# Fitting a minibinder to an HNH endonuclease

How do you hold on to a surface made largely of small, oily side chains? This site on an HNH endonuclease from an unclassified Streptomyces offers alanine, leucine, isoleucine and proline, mixed with polar side chains and exposed backbone. A binder has to cover the nonpolar parts while supplying partners for the polar groups it buries.

Target sequence: MHLQRHRLTGTANAPRDKEVVGYDSIGRPIWRRVEDPKAKLLARAAPAQGGCIVWTGGKTDQGYGHLVVNGSKQYTHRLSYELHIGPIPDGLVIDHLCRNRACLNPLHLEPVTAAENTRRGGSSLKTDCPQGHPYDEANTLPHKRNSGTASRNCRECDRLRSQRRYAARTHCDRGHAYTEDNVIRTPGGRRWCKTCREASYARRGAP

Starting binder, 80 residues: MEVEYEYSKEEFEFFIEILQVQGLIEPPDELDEEQLEEAVRKIFEQFGIPLDENYAALVVEEEDGTVRLRAVPREEAEEQ

Predicted structure:
């Protein structure tokens, strides 16, 4: 059996990682392209003025973004939350705090029960954020939306999400592990990958 | 004319990550001032506001974690 590479690789000008997943009847490896979920998600993302990150790929009839990654169909908002924040507890749905169904900004996404999601549809003027933090002057960031709907961001929720995102990461964006010998802490307390830094210096023509 | 937008630090960093993944700015290193200006220019382009050479694109991070993106005429930027 011989694969016709031209038909199978019609859009394959970019480099791909591959792995062997089996062998055919004459002992040749069968391989597949391993997709990076984060890279595929962000490839069709667009920043927007209100802080939303809008999916520009395929959408459902209800306006939710979707894609296929490594053979699995996924909603963009759920994938974004899982990649940047953490696992979504079984049975929860994602509430779009920004009310933009195509938004994949994890700071605009919150896992909630169906009951809580229904209650939120009835009010946007609560004194506290969904996590119980007060919307006082010190804890409120104004947030504009495309629909013209007024919105408020909770500063404490933003801080906690950022803290969880960085604390939960075990690998950099290029997949290198944050071991003690591969991490640099910046003055802001963030971790940076030594491997990526050294690769960047080599590309810039370091002496 | 000036244009200004305000974001959380996390929102701004996510915008930068998107631009890097899409190859619109250089890969993930700590960006210097010139690279940051280019990134902010690209963000304004995403908003539909392309800036010509008469405008400076600035980013200001406040102590409370607020990030302000500004587009100002270069003459006004020097007066700061």

The binder's first helix lies across the site, with its first strand and second helix near the target's Pro47 to Gly51 stretch. All structures and binding outcomes here are computed, not measured. Each variant is built on the best design so far and compared with it.

## An outlying loop

Problem: Would the Asp64Gln variant bind better or worse than the starting design?

Solution: Neither; predicted binding is about the same. This binder loop position makes no lasting target contact with either side chain, which may explain why removing its charge matters little. The starting design stays.

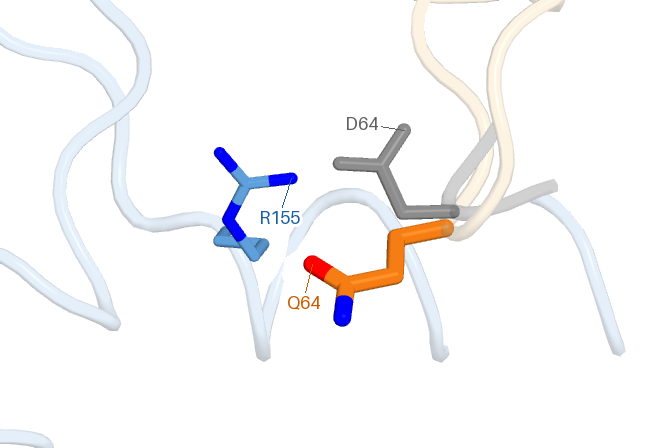
Asp64Gln near target Arg155, with the old binder overlaid on the new pose; old side chains are gray, new ones orange and target residues blue. Dashes in these pictures mark polar contacts in a single prediction; the text goes by what most predictions agree on, which may be fewer bonds.

## The first helix and its neighbours

Problem: Are Glu10Pro, Phe14Met, Phe15Trp and Glu26Pro together expected to increase affinity?

Solution: No; a large decrease is expected, and the edits are dropped. Binder Met14 lacks the phenylalanine's contacts with target Leu42 and Leu104, and Trp15 loses target Gly51. The binder moves, and its Tyr5 and Tyr7 release target Gln49. Pro10 may strain the helix, while loop position 26 stays off the interface. No single edit can be blamed.

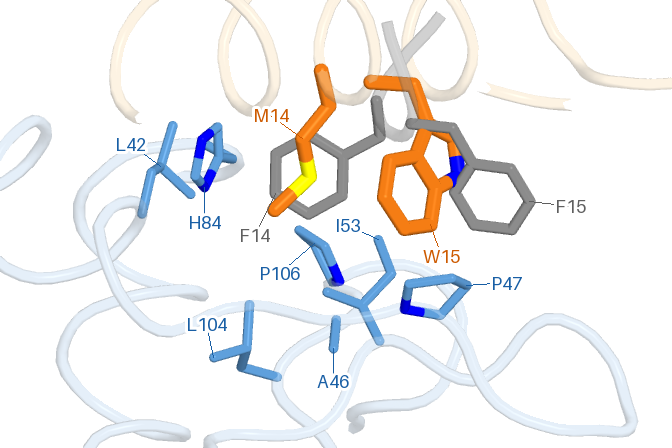
Phe14Met and Phe15Trp, with target Leu42, Pro47, Ile53 and His84.

Problem: Would Glu11Asp, Phe14His, Glu17Val and Gln35Thr together disrupt binding?

Solution: Yes, predicted binding suffers badly, and the variant is discarded. It has no reliable placement, so only the old contacts offer clues. Binder Glu11 hydrogen-bonds to target His108, Phe14 lies against a mostly nonpolar patch, and Glu17 forms a salt bridge with target Lys38. Shortening the first, making the second polar and neutralizing the third could each cost something. Binder Gln35 has no regular contact to lose.

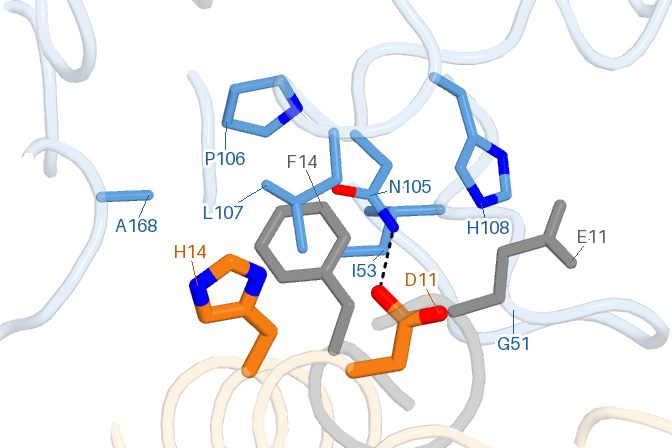
Phe14His and Glu11Asp, with target Ile53, Pro106, Leu107 and His108.

Problem: Is the variant with Tyr7Lys, Glu17Asn, Glu26Pro and Pro27Glu worth pursuing?

Solution: No, it is predicted to bind far worse, and its position on the target is uncertain. It gives up the binder's Tyr7 ring, which rests against target Gln49 and Gly51, and the charge that pairs with target Lys38. The loop edits replace residues outside the interface, though moving a proline could alter the fold.

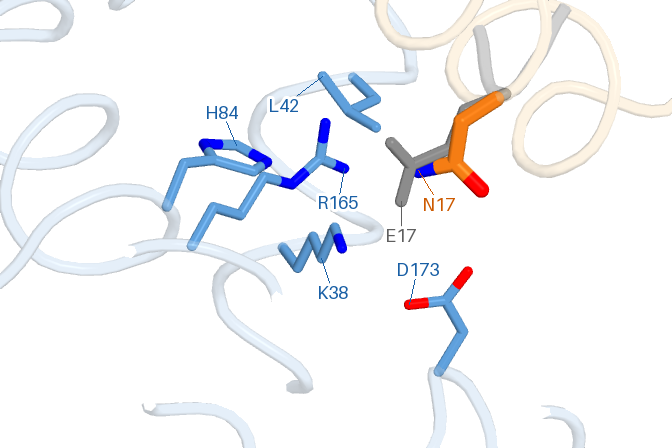
Glu17Asn, overlaid on the earlier design's pose, with target Lys38 and Leu42.

Problem: Is Phe14Met alone positive, negative or null for affinity?

Solution: Positive, most likely, and it becomes the best design so far. Binder Met14 keeps target Ile53, His84 and Pro106 but gives up Leu42 and Leu104. As the binder resettles, its Phe15 leaves target Gly51, while its Glu17 lies against target Lys38 and its Val21 reaches target Ala43. A flexible side chain may let the helix seat better than a rigid ring does. This edit alone therefore cannot explain the earlier setback that included it.

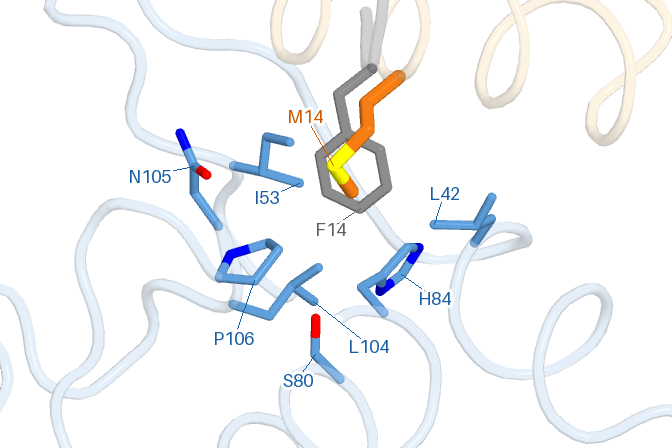
Phe14Met, with target Leu42, Ile53, His84, Leu104 and Pro106.

Problem: Could you check whether Glu10Met gives the target a stronger partner?

Solution: Yes, a stronger one is predicted, and Met10 is carried forward with Met14. Binder Glu10 has no persistent contact, whereas methionine reaches target His84, Ile85 and Leu107 as the binder repositions. A long, uncharged side chain plausibly extends the nonpolar seal begun one helical turn away.

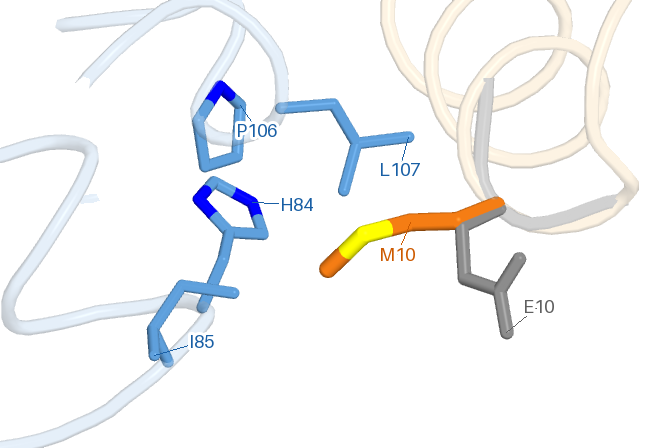
Glu10Met, with the old binder overlaid on the new pose, beside target His84, Ile85, Pro106 and Leu107.

## Around target Leu42 to Gly51

Problem: Would a variant with Tyr7Ser, Ser8Val, Val21Phe and Gln22Ile bind better or worse?

Solution: Far worse, by prediction, and no dependable complex emerges. Binder Gln22 hydrogen-bonds to the backbone of target Leu42, Ala43 and Ala45, which an isoleucine side chain cannot do. Phenylalanine may crowd Val21's spot against target Ala39, Leu42 and Ala43. The Tyr7 ring also goes, while Ser8 only grazes target Leu107. The edits are set aside, their separate effects unknown.

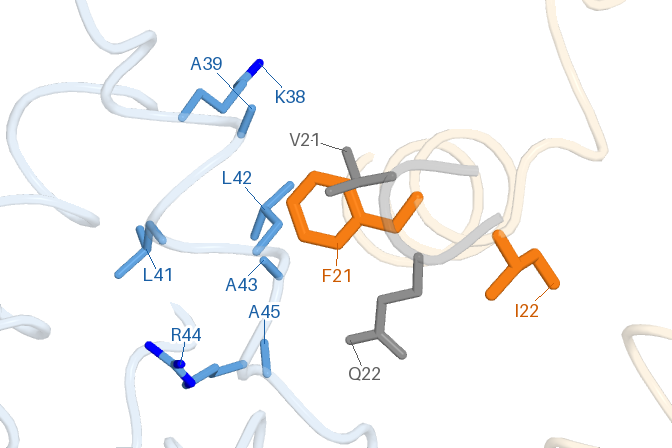
Val21Phe and Gln22Ile, overlaid on the earlier design's pose, with target Ala39, Leu42, Ala43 and Ala45.

Problem: Is Gln46Met expected to increase affinity?

Solution: No; little change is expected, and the edit is not kept. On the binder's second helix, both glutamine and methionine lean against target Pro47. The binder moves, but the more oily side chain finds no new partner.

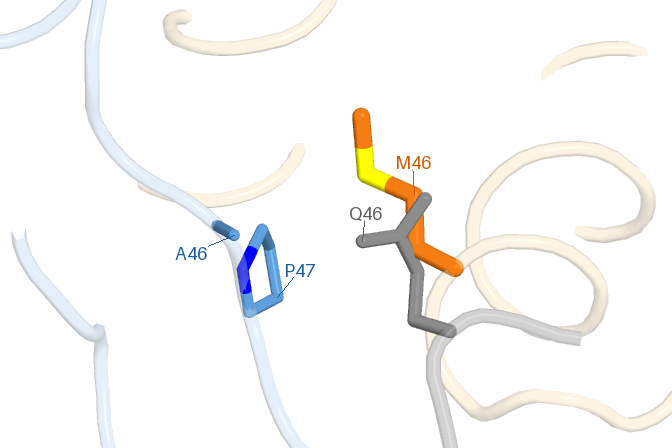
Gln46Met, with target Ala46 and Pro47.

Problem: Would Tyr7Leu, Glu17Ser, Val21Ile and Gln22Tyr together disrupt binding?

Solution: Yes, the predicted disruption is severe, and the variant is dropped without a trustworthy pose. It replaces the binder side chains that bond to target Lys38 and to the backbone at Gln49 and around Ala43, and it enlarges Val21. Losing those polar anchors together is a plausible cause.

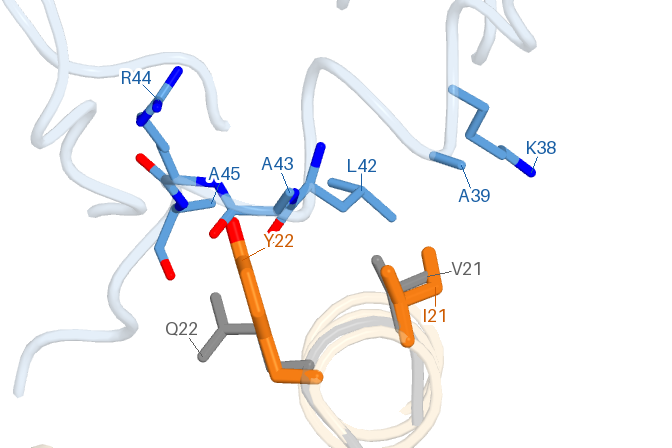
Gln22Tyr and Val21Ile, overlaid on the earlier design's pose, with target Ala39, Leu42, Ala43 and Ala45.

Problem: Is the Phe47Met variant worth pursuing?

Solution: Not for binding, which is predicted to be about unchanged. Binder Met47 keeps target Pro47 and Ala48, and trades the ring's contact with Gln49 for a backbone hydrogen bond. The binder's Glu11 gains target Asn105, but its Tyr5 and Tyr7 lose Gln49. These changes may cancel, and Phe47 stays.

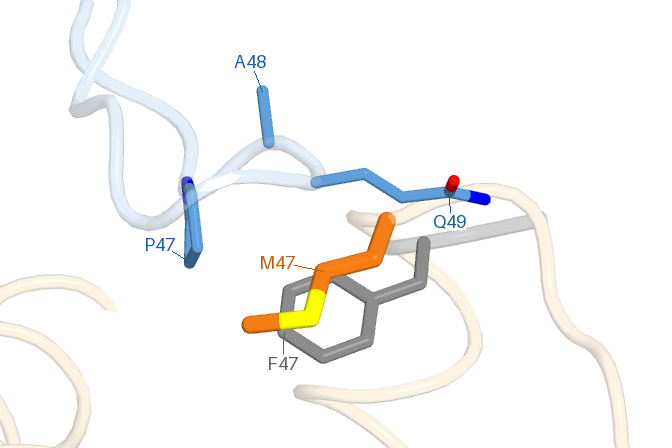
Phe47Met, with target Pro47, Ala48 and Gln49.

Problem: Is Tyr7Leu alone positive, negative or null for affinity?

Solution: Negative, most likely, so the tyrosine remains. Leucine cannot hydrogen-bond to the target's Gln49 backbone through its side chain, and it keeps no stable contact. The binder shifts, its Tyr5 leaves target Gln49, and its Ile18 loses target Pro47 and Ile53. Since Phe47Met sheds the Gln49 contacts at no predicted cost, this wider loosening may matter more.

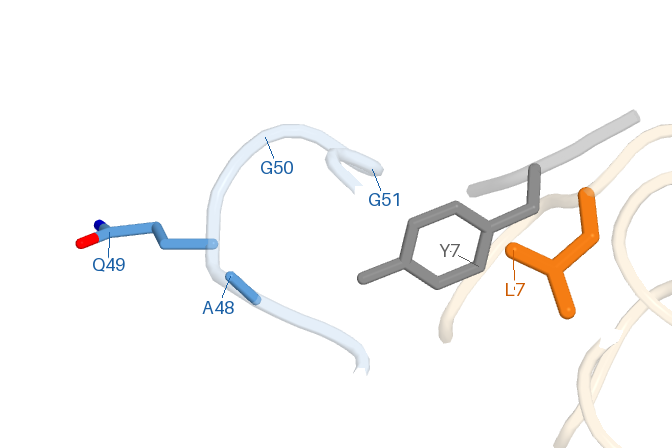
Tyr7Leu, with target Gln49 and Gly51.

Problem: Does Gln22Lys give the target a stronger partner?

Solution: No, the prediction is for an equivalent one, and Gln22 is retained. With the binder repositioned, lysine still donates a hydrogen bond to the target's Ala45 backbone but loses Leu42 and Ala43. A long hydrogen-bond donor may be enough here, even without glutamine's full network.

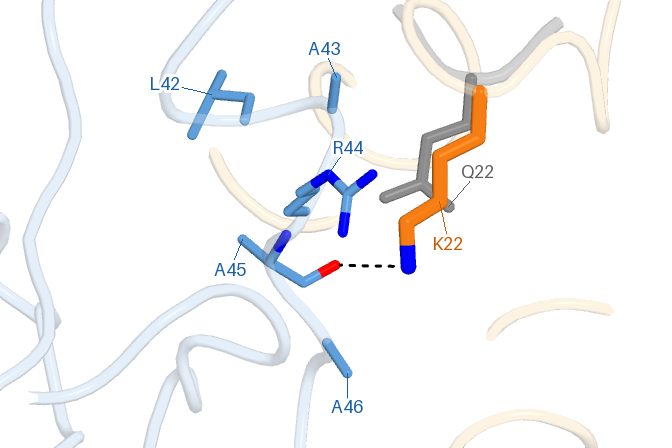
Gln22Lys, with target Leu42, Ala43 and Ala45.

Problem: Would a variant with Glu4Asp, Gln20Glu, Gln46Met and Phe47Met bind better or worse?

Solution: Better, by prediction, and all four edits are carried forward. Binder Met46 now touches target Ala46 as well as Pro47, and Met47 makes its backbone hydrogen bond to Gln49. In the adjusted pose, binder Ile43 reaches target Pro47 and Glu11 reaches target Asn105, while Tyr5 and Tyr7 release Gln49. Neither methionine helps alone, so they may cooperate. Asp4 and Glu20 make no sustained contact, but an indirect contribution cannot be excluded.

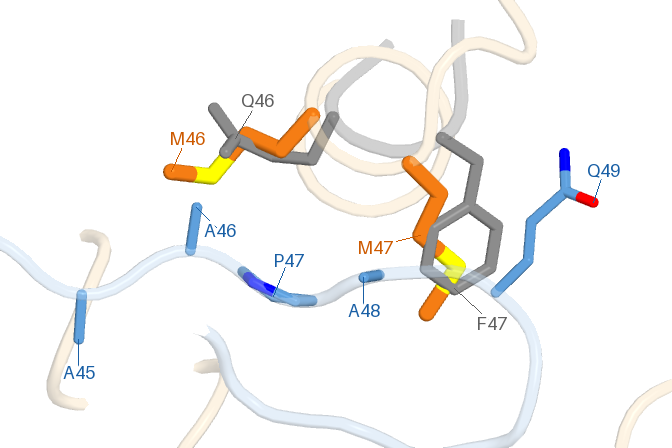
Phe47Met and Gln46Met, with target Ala46, Pro47, Ala48 and Gln49.

## Facing the target's Lys38 helix

Problem: Is Glu17Pro expected to increase affinity?

Solution: No; a large decrease is expected, and Glu17 stays. Proline loses the salt bridge with target Lys38 and only brushes Leu42. The binder moves, its Tyr7 touching target Gly51 and its Met47 losing the bond to Gln49. Proline also lacks the backbone NH a helix needs, so both lost charge and distortion may contribute.

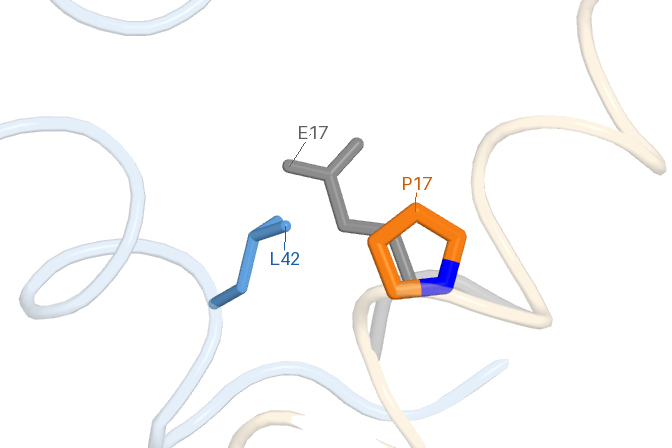
Glu17Pro, with the old binder overlaid on the new pose, beside target Leu42.

Problem: Would Val21Ile disrupt binding?

Solution: No, predicted binding looks undisturbed. Binder Ile21 keeps target Ala39 and Ala43 and adds Leu42. There seems to be room for another carbon but little reward for it, so valine remains.

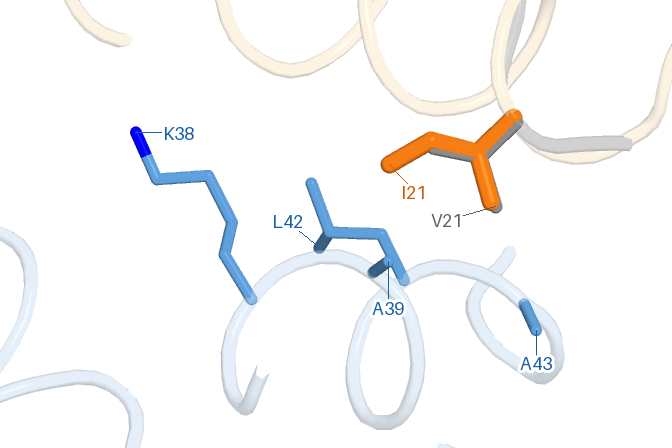
Val21Ile, with target Ala39, Leu42 and Ala43.

## What the target wants

The best design overall carries Glu4Asp, Glu10Met, Phe14Met, Gln20Glu, Gln46Met and Phe47Met. It is predicted to bind far better than the start, with a confidently modelled interface.

Final binder: MEVDYEYSKMEFEMFIEILEVQGLIEPPDELDEEQLEEAVRKIFEMMGIPLDENYAALVVEEEDGTVRLRAVPREEAEEQ

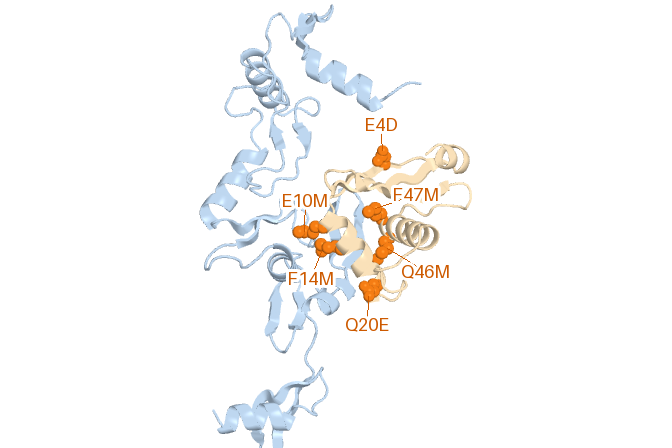
The final complex, with the target pale blue, the binder pale orange and side chains that differ from the start as orange spheres.

The predictions favor flexible, nonpolar side chains at binder positions 10 and 14, where methionines cover target Ile53, His84, Ile85 and Pro106. Binder Phe15 and Ile18 continue that surface toward target Pro47, and valine or isoleucine suits position 21. Methionines at 46 and 47 are favored only as part of a combined change.

Around this core, the modelled interface uses binder Glu17 against target Lys38, binder Glu11 beside target Asn105, and a long donor at position 22, glutamine or lysine, for the exposed backbone.

The predictions argue against proline within the first helix, most clearly at 17, against swapping Tyr7 for leucine, and against replacing several polar anchors at once. Counting contacts is a poor guide: Met14 gives some up and improves predicted binding, while Ile21 adds to them and leaves it about the same.